Designing a minibinder against DivIVA

The binder covers one face of a helix, and the loop leading into it, on the cell division protein DivIVA from Brevibacillus. Two phenylalanines, a leucine, a cysteine and two alanines form a largely nonpolar stripe along this face, bordered by charged side chains.

The target sequence is: MSKKYFTPEEANELLPYVRAELSFMQEAKRTFYKLYQQREEVKKLLPVDESELFAVECRLEFMELEAKARITRLLEKGVQVKDVDIGLFDFPAMINGEEVLLCWREGESEITHYHGLHEGFQGRKKLE

The starting design, an 80-residue minibinder, is: MESERERRRRRILEQMNRVVQIFMEQLLLSPDYLRAILEDGEEDGDDEVARIEIEFLREFLIRLIERFERYFEALRRRLQ

Here is the predicted structure of the unmutated complex.
Amino acid sequence: MSKKYFTPEEANELLPYVRAELSFMQEAKRTFYKLYQQREEVKKLLPVDESELFAVECRLEFMELEAKARITRLLEKGVQVKDVDIGLFDFPAMINGEEVLLCWREGESEITHYHGLHEGFQGRKKLE
Amino acid sequence: MESERERRRRRILEQMNRVVQIFMEQLLLSPDYLRAILEDGEEDGDDEVARIEIEFLREFLIRLIERFERYFEALRRRLQ
């Protein structure tokens, strides 16, 4: 059983990547919603344009699969995606021999907090 | 000049042509994506990232082919 543990320095070095992925995921959610609405509108037309429906569905499927791939890459780096809407990410770490989660929220310039495995954002404490 | 049946048939043929065009456009981009992914992953030594991207592309291509078959066959049947 293999598990990645971050130092605060390692996690902070990864933040530019995490920020880019968060921005992508938030924009992808907005675009996906718009395309899904477009698909439903095309389906209601009489007669239905099957070529337009094919085009929209190809775009939706590409976006879905791309999002899955990006989330998989984050997980492979050891990053836990907790909430895309508010931008909440956790990084497994060991502090004084205890397994904890380094906690970052969108808007914070660096990682400055952590919490226990079962405590969540509300229970987070300052590093050091 | 054109009967209602002929107008309907023309519209279906036009849709079939556009489905083929969209399909071909997606296929033509795929080899370049795969090549770039393989070259980038090898240079960075990030084999797992390259593997993830190859699997994403493979799944997309499989689903694209399946979707093309469904839409094209449905349109073909409407031609009678």
């Amino acid at each position: 059983m293999s598990k990645k543990y971050f130092t605060p320095e390692e996690a902070n070095e990864l933040l530019p990547y995490v920020r880019a992925e968060l921005s992508f995921m938030q924009e992808a959610k907005r675009t996906f919603y718009k395309l899904y609405q477009q698909r439903e509108e095309v389906k209601k037309l009489l007669p239905v344009d099957e070529s337009e429906l094919f085009a929209v569905e190809c775009r939706l499927e590409f976006m879905e699969l791309e999002a899955k791939a990006r989330i998989t890459r984050l997980l492979e780096k050891g990053v836990q995606v907790k909430d895309v809407d508010i931008g909440l990410f956790d990084f497994p770490a060991m502090i004084n021999g205890e397994e904890v989660l380094l906690c970052w929220r969108e808007g914070e310039s660096e990682i400055t907090h952590y919490h226990g495995l079962h405590e969540g954002f509300q229970g987070r404490k300052k590093l050091e | 000049m054109e009967s209602e049946r002929e107008r309907r048939r023309r519209r279906i043929l036009e849709q079939m042509n556009r489905v083929v065009q969209i399909f071909m456009e997606q296929l033509l981009l795929s080899p370049d994506y795969l090549r770039a992914i393989l070259e980038d992953g090898e240079e960075d030594g990030d084999d797992e990232v390259a593997r993830i991207e190859i699997e994403f592309l493979r799944e997309f291509l499989i689903r694209l082919i399946e979707r093309f078959e469904r839409y094209f066959e449905a349109l073909r049947r409407r031609l009678q």

At the start, the binder's first helix meets target D49, S51, F54 and A55, while its second runs along the target from E50 to E76. Each trial makes its swaps on the running best and is compared with it. All structures and binding effects here are computed estimates that only experiments could confirm.

1. True or false: E59R with Y71L would raise the binder's predicted affinity. False; it stays about level. Leucine keeps the tyrosine's contacts with target E50 and F54, but gives up target L53 and a hydrogen bond to target E57. The new arginine loses the glutamate's contact with target L65, and the binder shifts on the surface. The tyrosine's hydrogen bond seems dispensable, though the shift complicates that reading. Neither swap is kept.

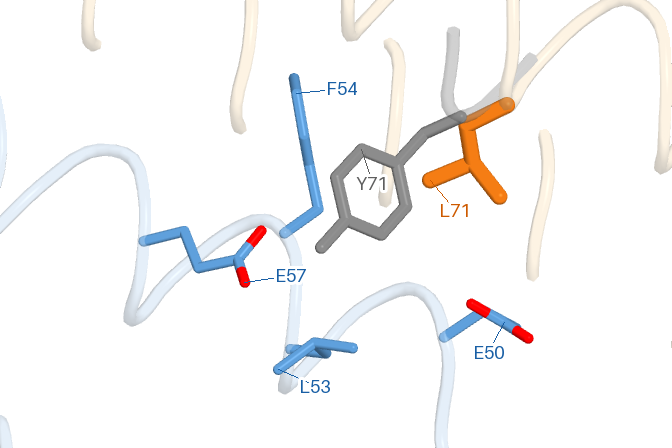
Y71L beside target E50, L53, F54 and E57, with the old side chain gray, the new one orange and target residues blue. Throughout, dashed lines are the polar contacts of just the one model drawn; the discussion ignores those that don't recur across predictions.

2. Had Q15N and Y71K been made, would the binder hold the target more firmly? No, less firmly, by prediction. Binder Q15 rests against target D49 and S51 and hydrogen-bonds to the backbone of target E50, all of which the shorter asparagine hardly reaches. Lysine forms a salt bridge with target E50 and still meets F54, but leaves L53 and E57. The new charge pair apparently does not cover the losses, and both swaps are dropped.

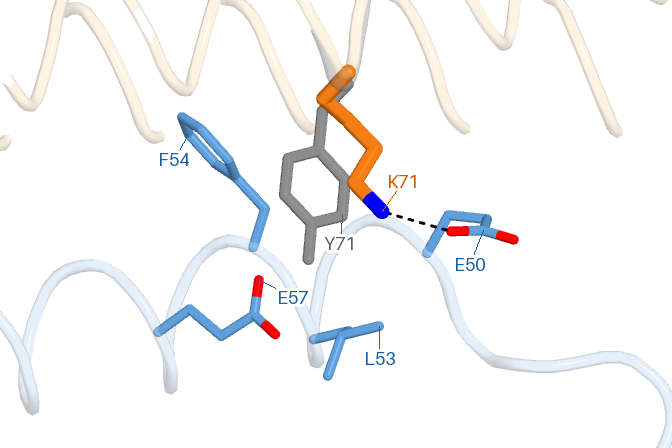
Y71K beside target E50, L53, F54 and E57.

3. Does the variant with E59A and R78Y lose affinity? Yes, the computed loss is large. Alanine no longer reaches target L65, and tyrosine offers no lasting contact in place of the arginine's salt bridge to target E50. Since losing the same L65 contact is tolerated in trial 1, R78Y is the likelier cause, though it is not tested alone. The starting design stays.

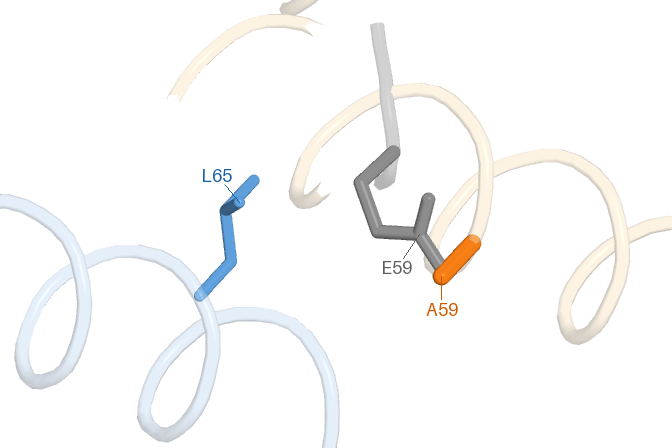
E59A beside target L65.

4. Would the binder bind better or worse after Q15T and E59V? Neither; predicted binding is similar. Valine lies against target L65 as the glutamate did, a reasonable nonpolar pairing. Threonine loses the glutamine's backbone hydrogen bond and only grazes target E50 and S51. New contacts along the first helix, including binder F23 with target F54, may compensate. The swaps are set aside.

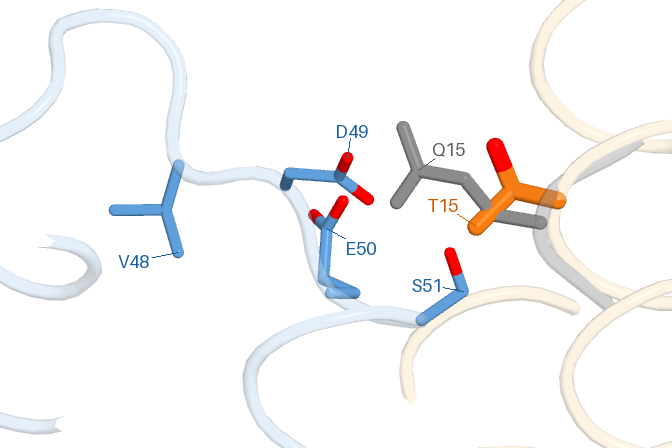
Q15T beside target V48, D49, E50 and S51.

5. True or false: I22T with Y71T would boost affinity. True, modelled affinity goes up. Binder T22 keeps the isoleucine's contacts with target F54 and A55, while binder T71 retains target E50 and F54 but lets go of L53 and E57. Binder F23, Q26 and L29 now reach target F54, C58 and F62, respectively, although the second helix sheds some contacts. Smaller side chains may let the first helix settle closer. Both swaps enter the running best.

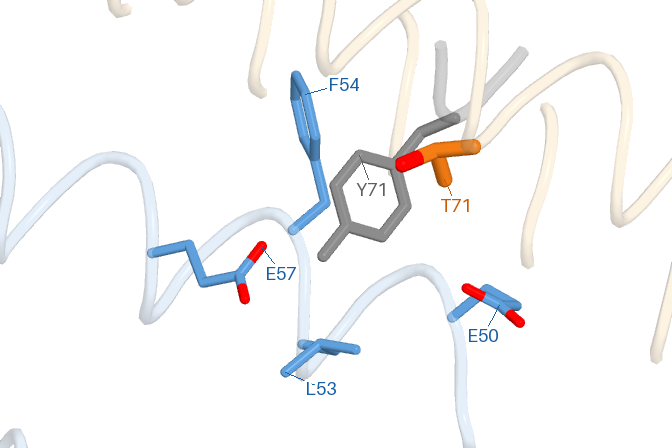
Y71T beside target E50, L53, F54 and E57.

6. With L29M and E53L, would the binder hold on more firmly? No, the predicted hold is weaker. Methionine loses the leucine's contact with target F62. At binder position 53, a salt bridge to target R73 gives way to a leucine that just brushes target A69. Either loss could matter, despite new salt bridges elsewhere, and neither swap is kept.

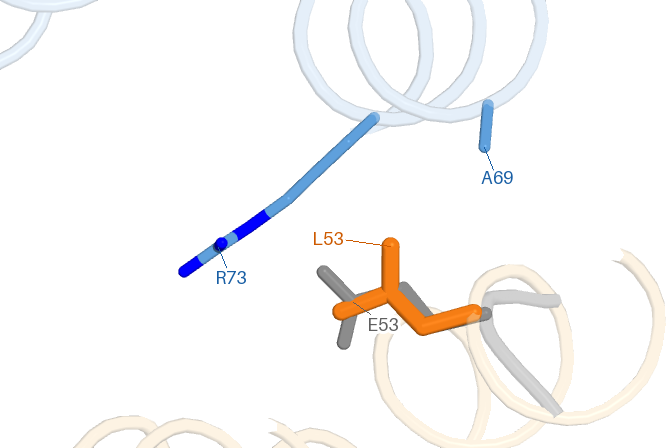
E53L beside target A69 and R73, with the old binder overlaid on the new pose.

7. Does the variant carrying E53F and F60I lose affinity? Yes, predicted affinity falls sharply. Binder F53 lies against target A69, T72 and R73 but cannot form the glutamate's salt bridge. Binder I60 still meets target F62 and L65, but no longer E61. A branched side chain may fill this stretch less well than a flat ring, though both swaps could contribute. The running best stands.

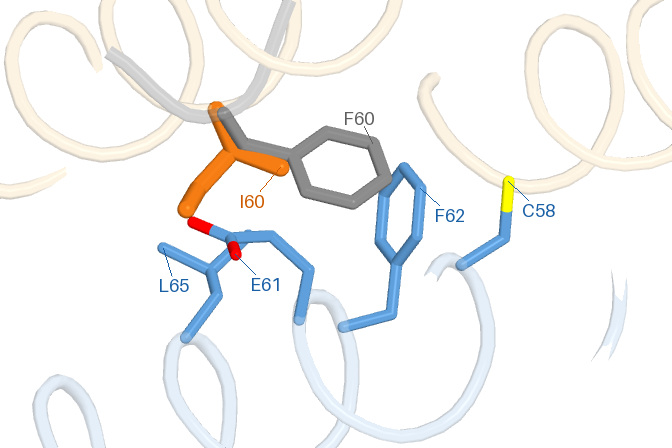
F60I beside target C58, E61, F62 and L65.

8. Would binding be better or worse after A36Y and T71Y? Much worse, by prediction. Binder A36 only skims target R73, and tyrosine there finds no stable partner. The tyrosine restored at binder position 71 touches target E50 but loses the threonine's contact with F54, and binder Y33 leaves target L65 and A69. Added bulk at either site may disturb how the helices sit. Both swaps are discarded.

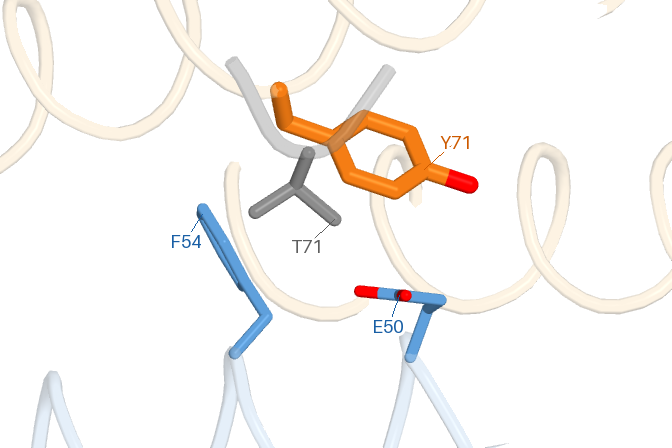
T71Y beside target E50 and F54.

9. True or false: E53Q with E59M would increase affinity. False; computed affinity holds about level. Binder E53 and E59 give up salt bridges to target R73 and K68, respectively. Glutamine instead hydrogen-bonds to the backbone of target A69, while methionine finds no lasting contact. Neither bridge appears essential, at least with this new bond present. The running best is unchanged.

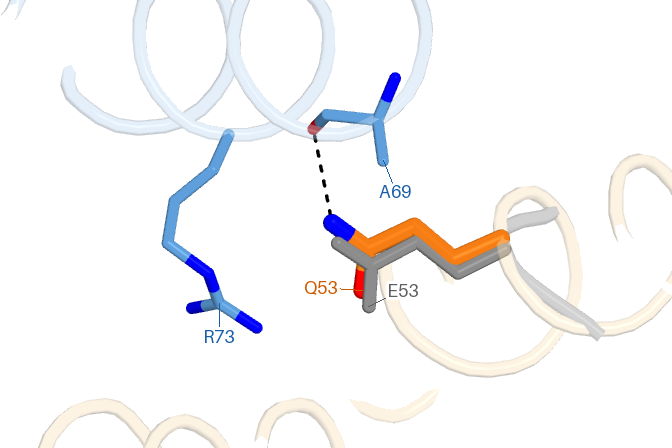
E53Q beside target A69 and R73.

10. Had F60V and L64F been made, would the binder grip more firmly? No, the modelled grip is far weaker. Valine keeps target F62 and L65 but loses E61, as isoleucine does in trial 7. Binder F64 rests on target C58, which the leucine only grazes, yet binder L29 and Y33 lose contacts. This again suggests that binder position 60 needs its ring, although crowding by the new phenylalanine is also possible. Neither swap is kept.

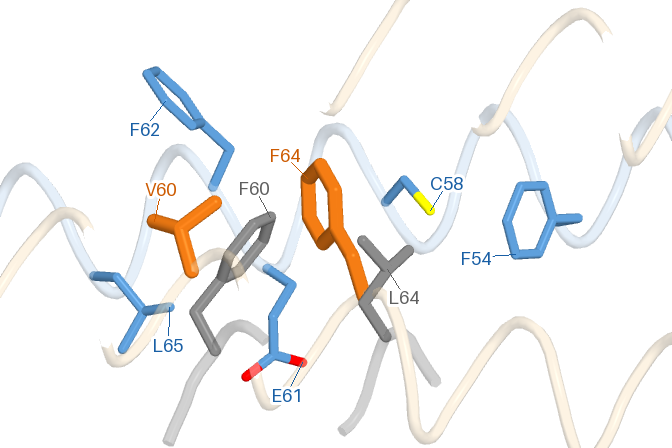
F60V and L64F beside target F54, C58, E61, F62 and L65.

11. Does the variant with Q26M and F60Y lose affinity? No, predicted affinity is preserved. Tyrosine keeps the phenylalanine's contacts with target E61, F62 and L65, which fits the idea that a ring matters here. Methionine adds target F62 to the glutamine's contact with C58, with no clear net benefit for the pair. The running best stays.

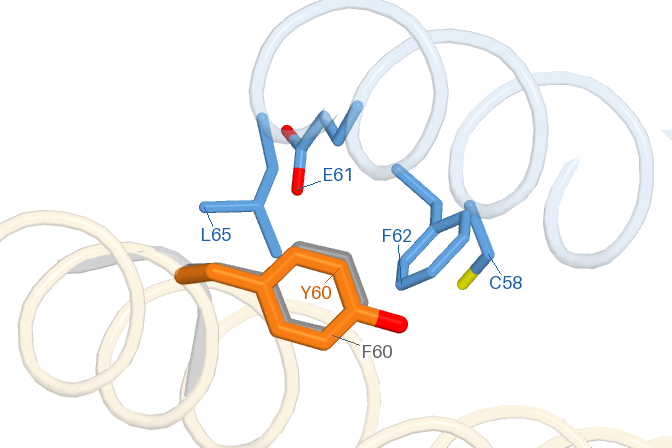
F60Y beside target C58, E61, F62 and L65.

12. Would the binder bind better or worse after D40E and D46N? Neither; binding is expected to be similar. Binder E40 still touches target R73 but loses the aspartate's salt bridge. Binder N46 replaces a negative charge near target E76 with a hydrogen bond to it. Relief of repulsion may offset the lost attraction. Neither swap goes forward.

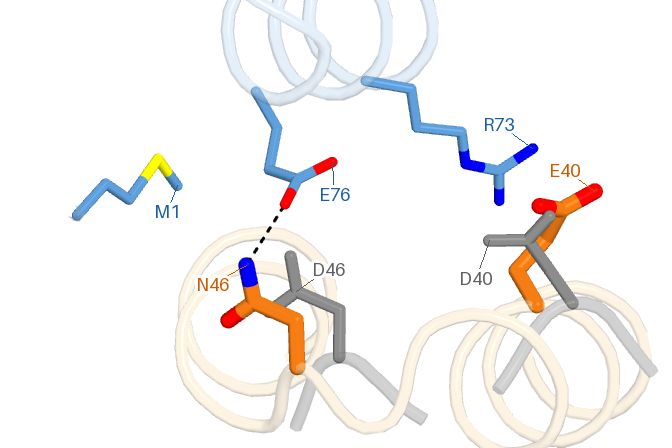
D46N and D40E beside target M1, R73 and E76.

13. True or false: Q26E with D40E would boost affinity. False; predicted affinity goes down. Binder E26 still meets target C58, but brings a charge to the nonpolar stripe, where shedding water is probably costly. This time binder E40 has no lasting contact with target R73, and D46N is absent, so the drop cannot be assigned to Q26E alone. Both swaps are dropped.

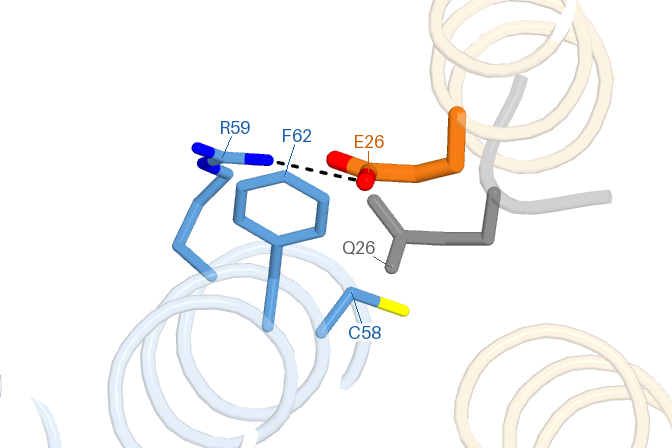
Q26E beside target C58, R59 and F62.

14. With V49Q and L64I, would the binder hold the target more firmly? No, less firmly, as computed. Binder position 49 moves from target E76 to R73, and isoleucine sits against target C58, which the leucine only skims. These local changes do not readily explain the result. It may instead reflect binder L29 leaving target F62 and binder Y33 leaving target L65 and A69. The running best stands.

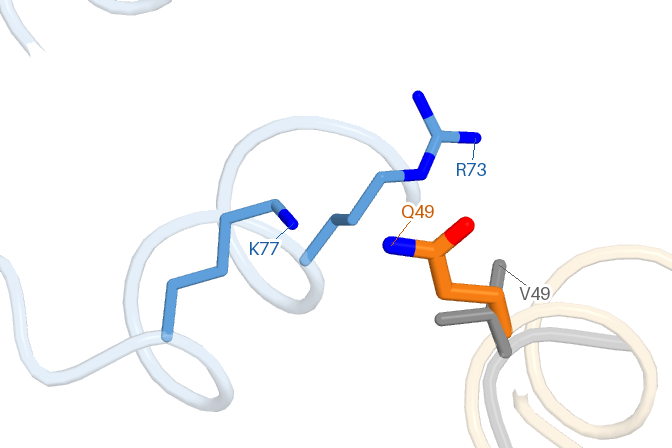
V49Q beside target R73 and K77, with the old binder overlaid on the new pose.

15. Does the variant with Q26F and E53L lose affinity? No, it gains predicted affinity. Where glutamine meets only target C58, phenylalanine spreads across target C58, R59 and F62. Leucine trades the salt bridge to target R73 for packing against target A69, T72 and R73. Because E53L also appears in the setback of trial 6, the ring is the likelier source of the gain, but the leucine is better seated here and may help. Both swaps join the running best.

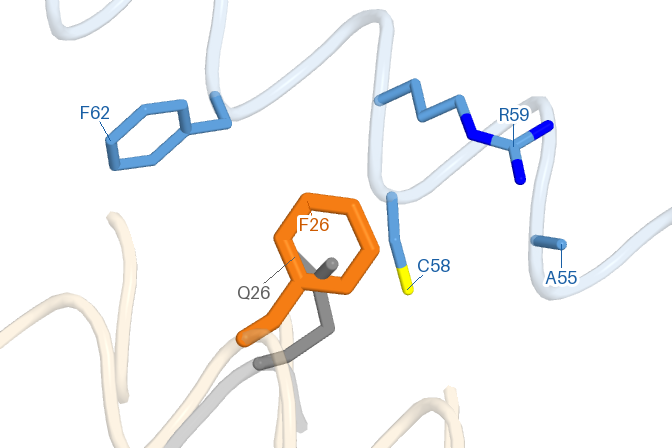
Q26F beside target A55, C58, R59 and F62.

16. Would binding be better or worse after I37Y and F56D? Neither; modelled binding is similar. Binder I37 scarcely reaches target R73, whereas tyrosine lies against target E66, A69 and R70. Aspartate gives up the phenylalanine's packing on target L65, K68 and A69 and forms a salt bridge to K68, while binder E59 loses its own. Gains and losses seem to balance, and the swaps are not kept.

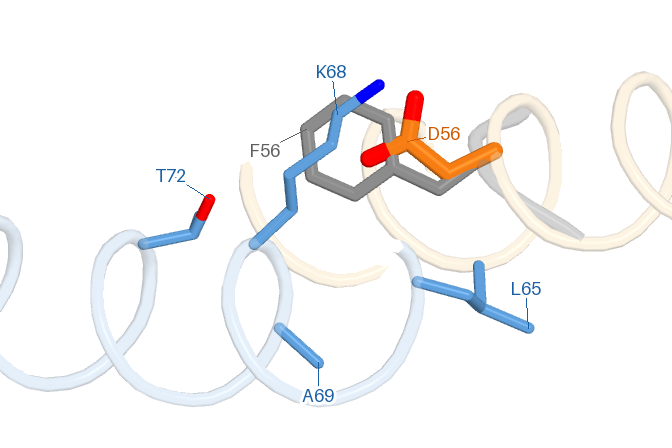
F56D beside target L65, K68, A69 and T72.

The best design overall comes from trial 15. It carries I22T, Q26F, E53L and Y71T, has a confidently modelled interface, and is predicted to bind better than the starting design.

Its sequence is: MESERERRRRRILEQMNRVVQTFMEFLLLSPDYLRAILEDGEEDGDDEVARILIEFLREFLIRLIERFERTFEALRRRLQ

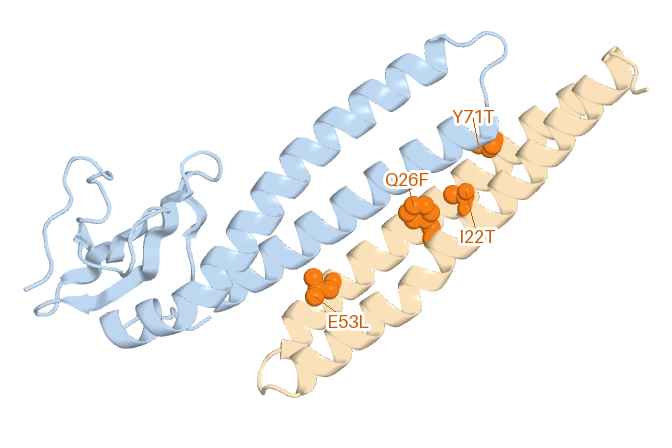
The whole final complex, with the target pale blue, the binder pale orange and side chains that differ from the start as orange spheres.

The predictions favor a binder that covers the target's nonpolar stripe with both helices, though paired swaps make each single-position preference an inference. Binder V19, T22, F23, F68 and T71 surround target F54, with the two threonines favored together over the larger originals. Near target F62, the favored binder residues are phenylalanine at 26, leucine at 29 and an aromatic ring at 60. Further along, binder Y33, L53 and F56 cover the stretch from target L65 to R73, although F56 can be replaced when I37Y accompanies the change.

Along the polar border, the best design keeps binder R63 and R67 paired with target E61, and R67 also with target E57. Binder Q15 and R78 hydrogen-bond to the target's backbone at the loop end. Salt bridges from binder positions 40, 53 and 59 appear more negotiable.

The predictions argue against isoleucine or valine at binder position 60, a negative charge at 26, tyrosine in place of R78, and tyrosines at 36 and 71 together. They also discourage gaining a local contact at the price of pulling binder L29 and Y33 off the nonpolar stripe.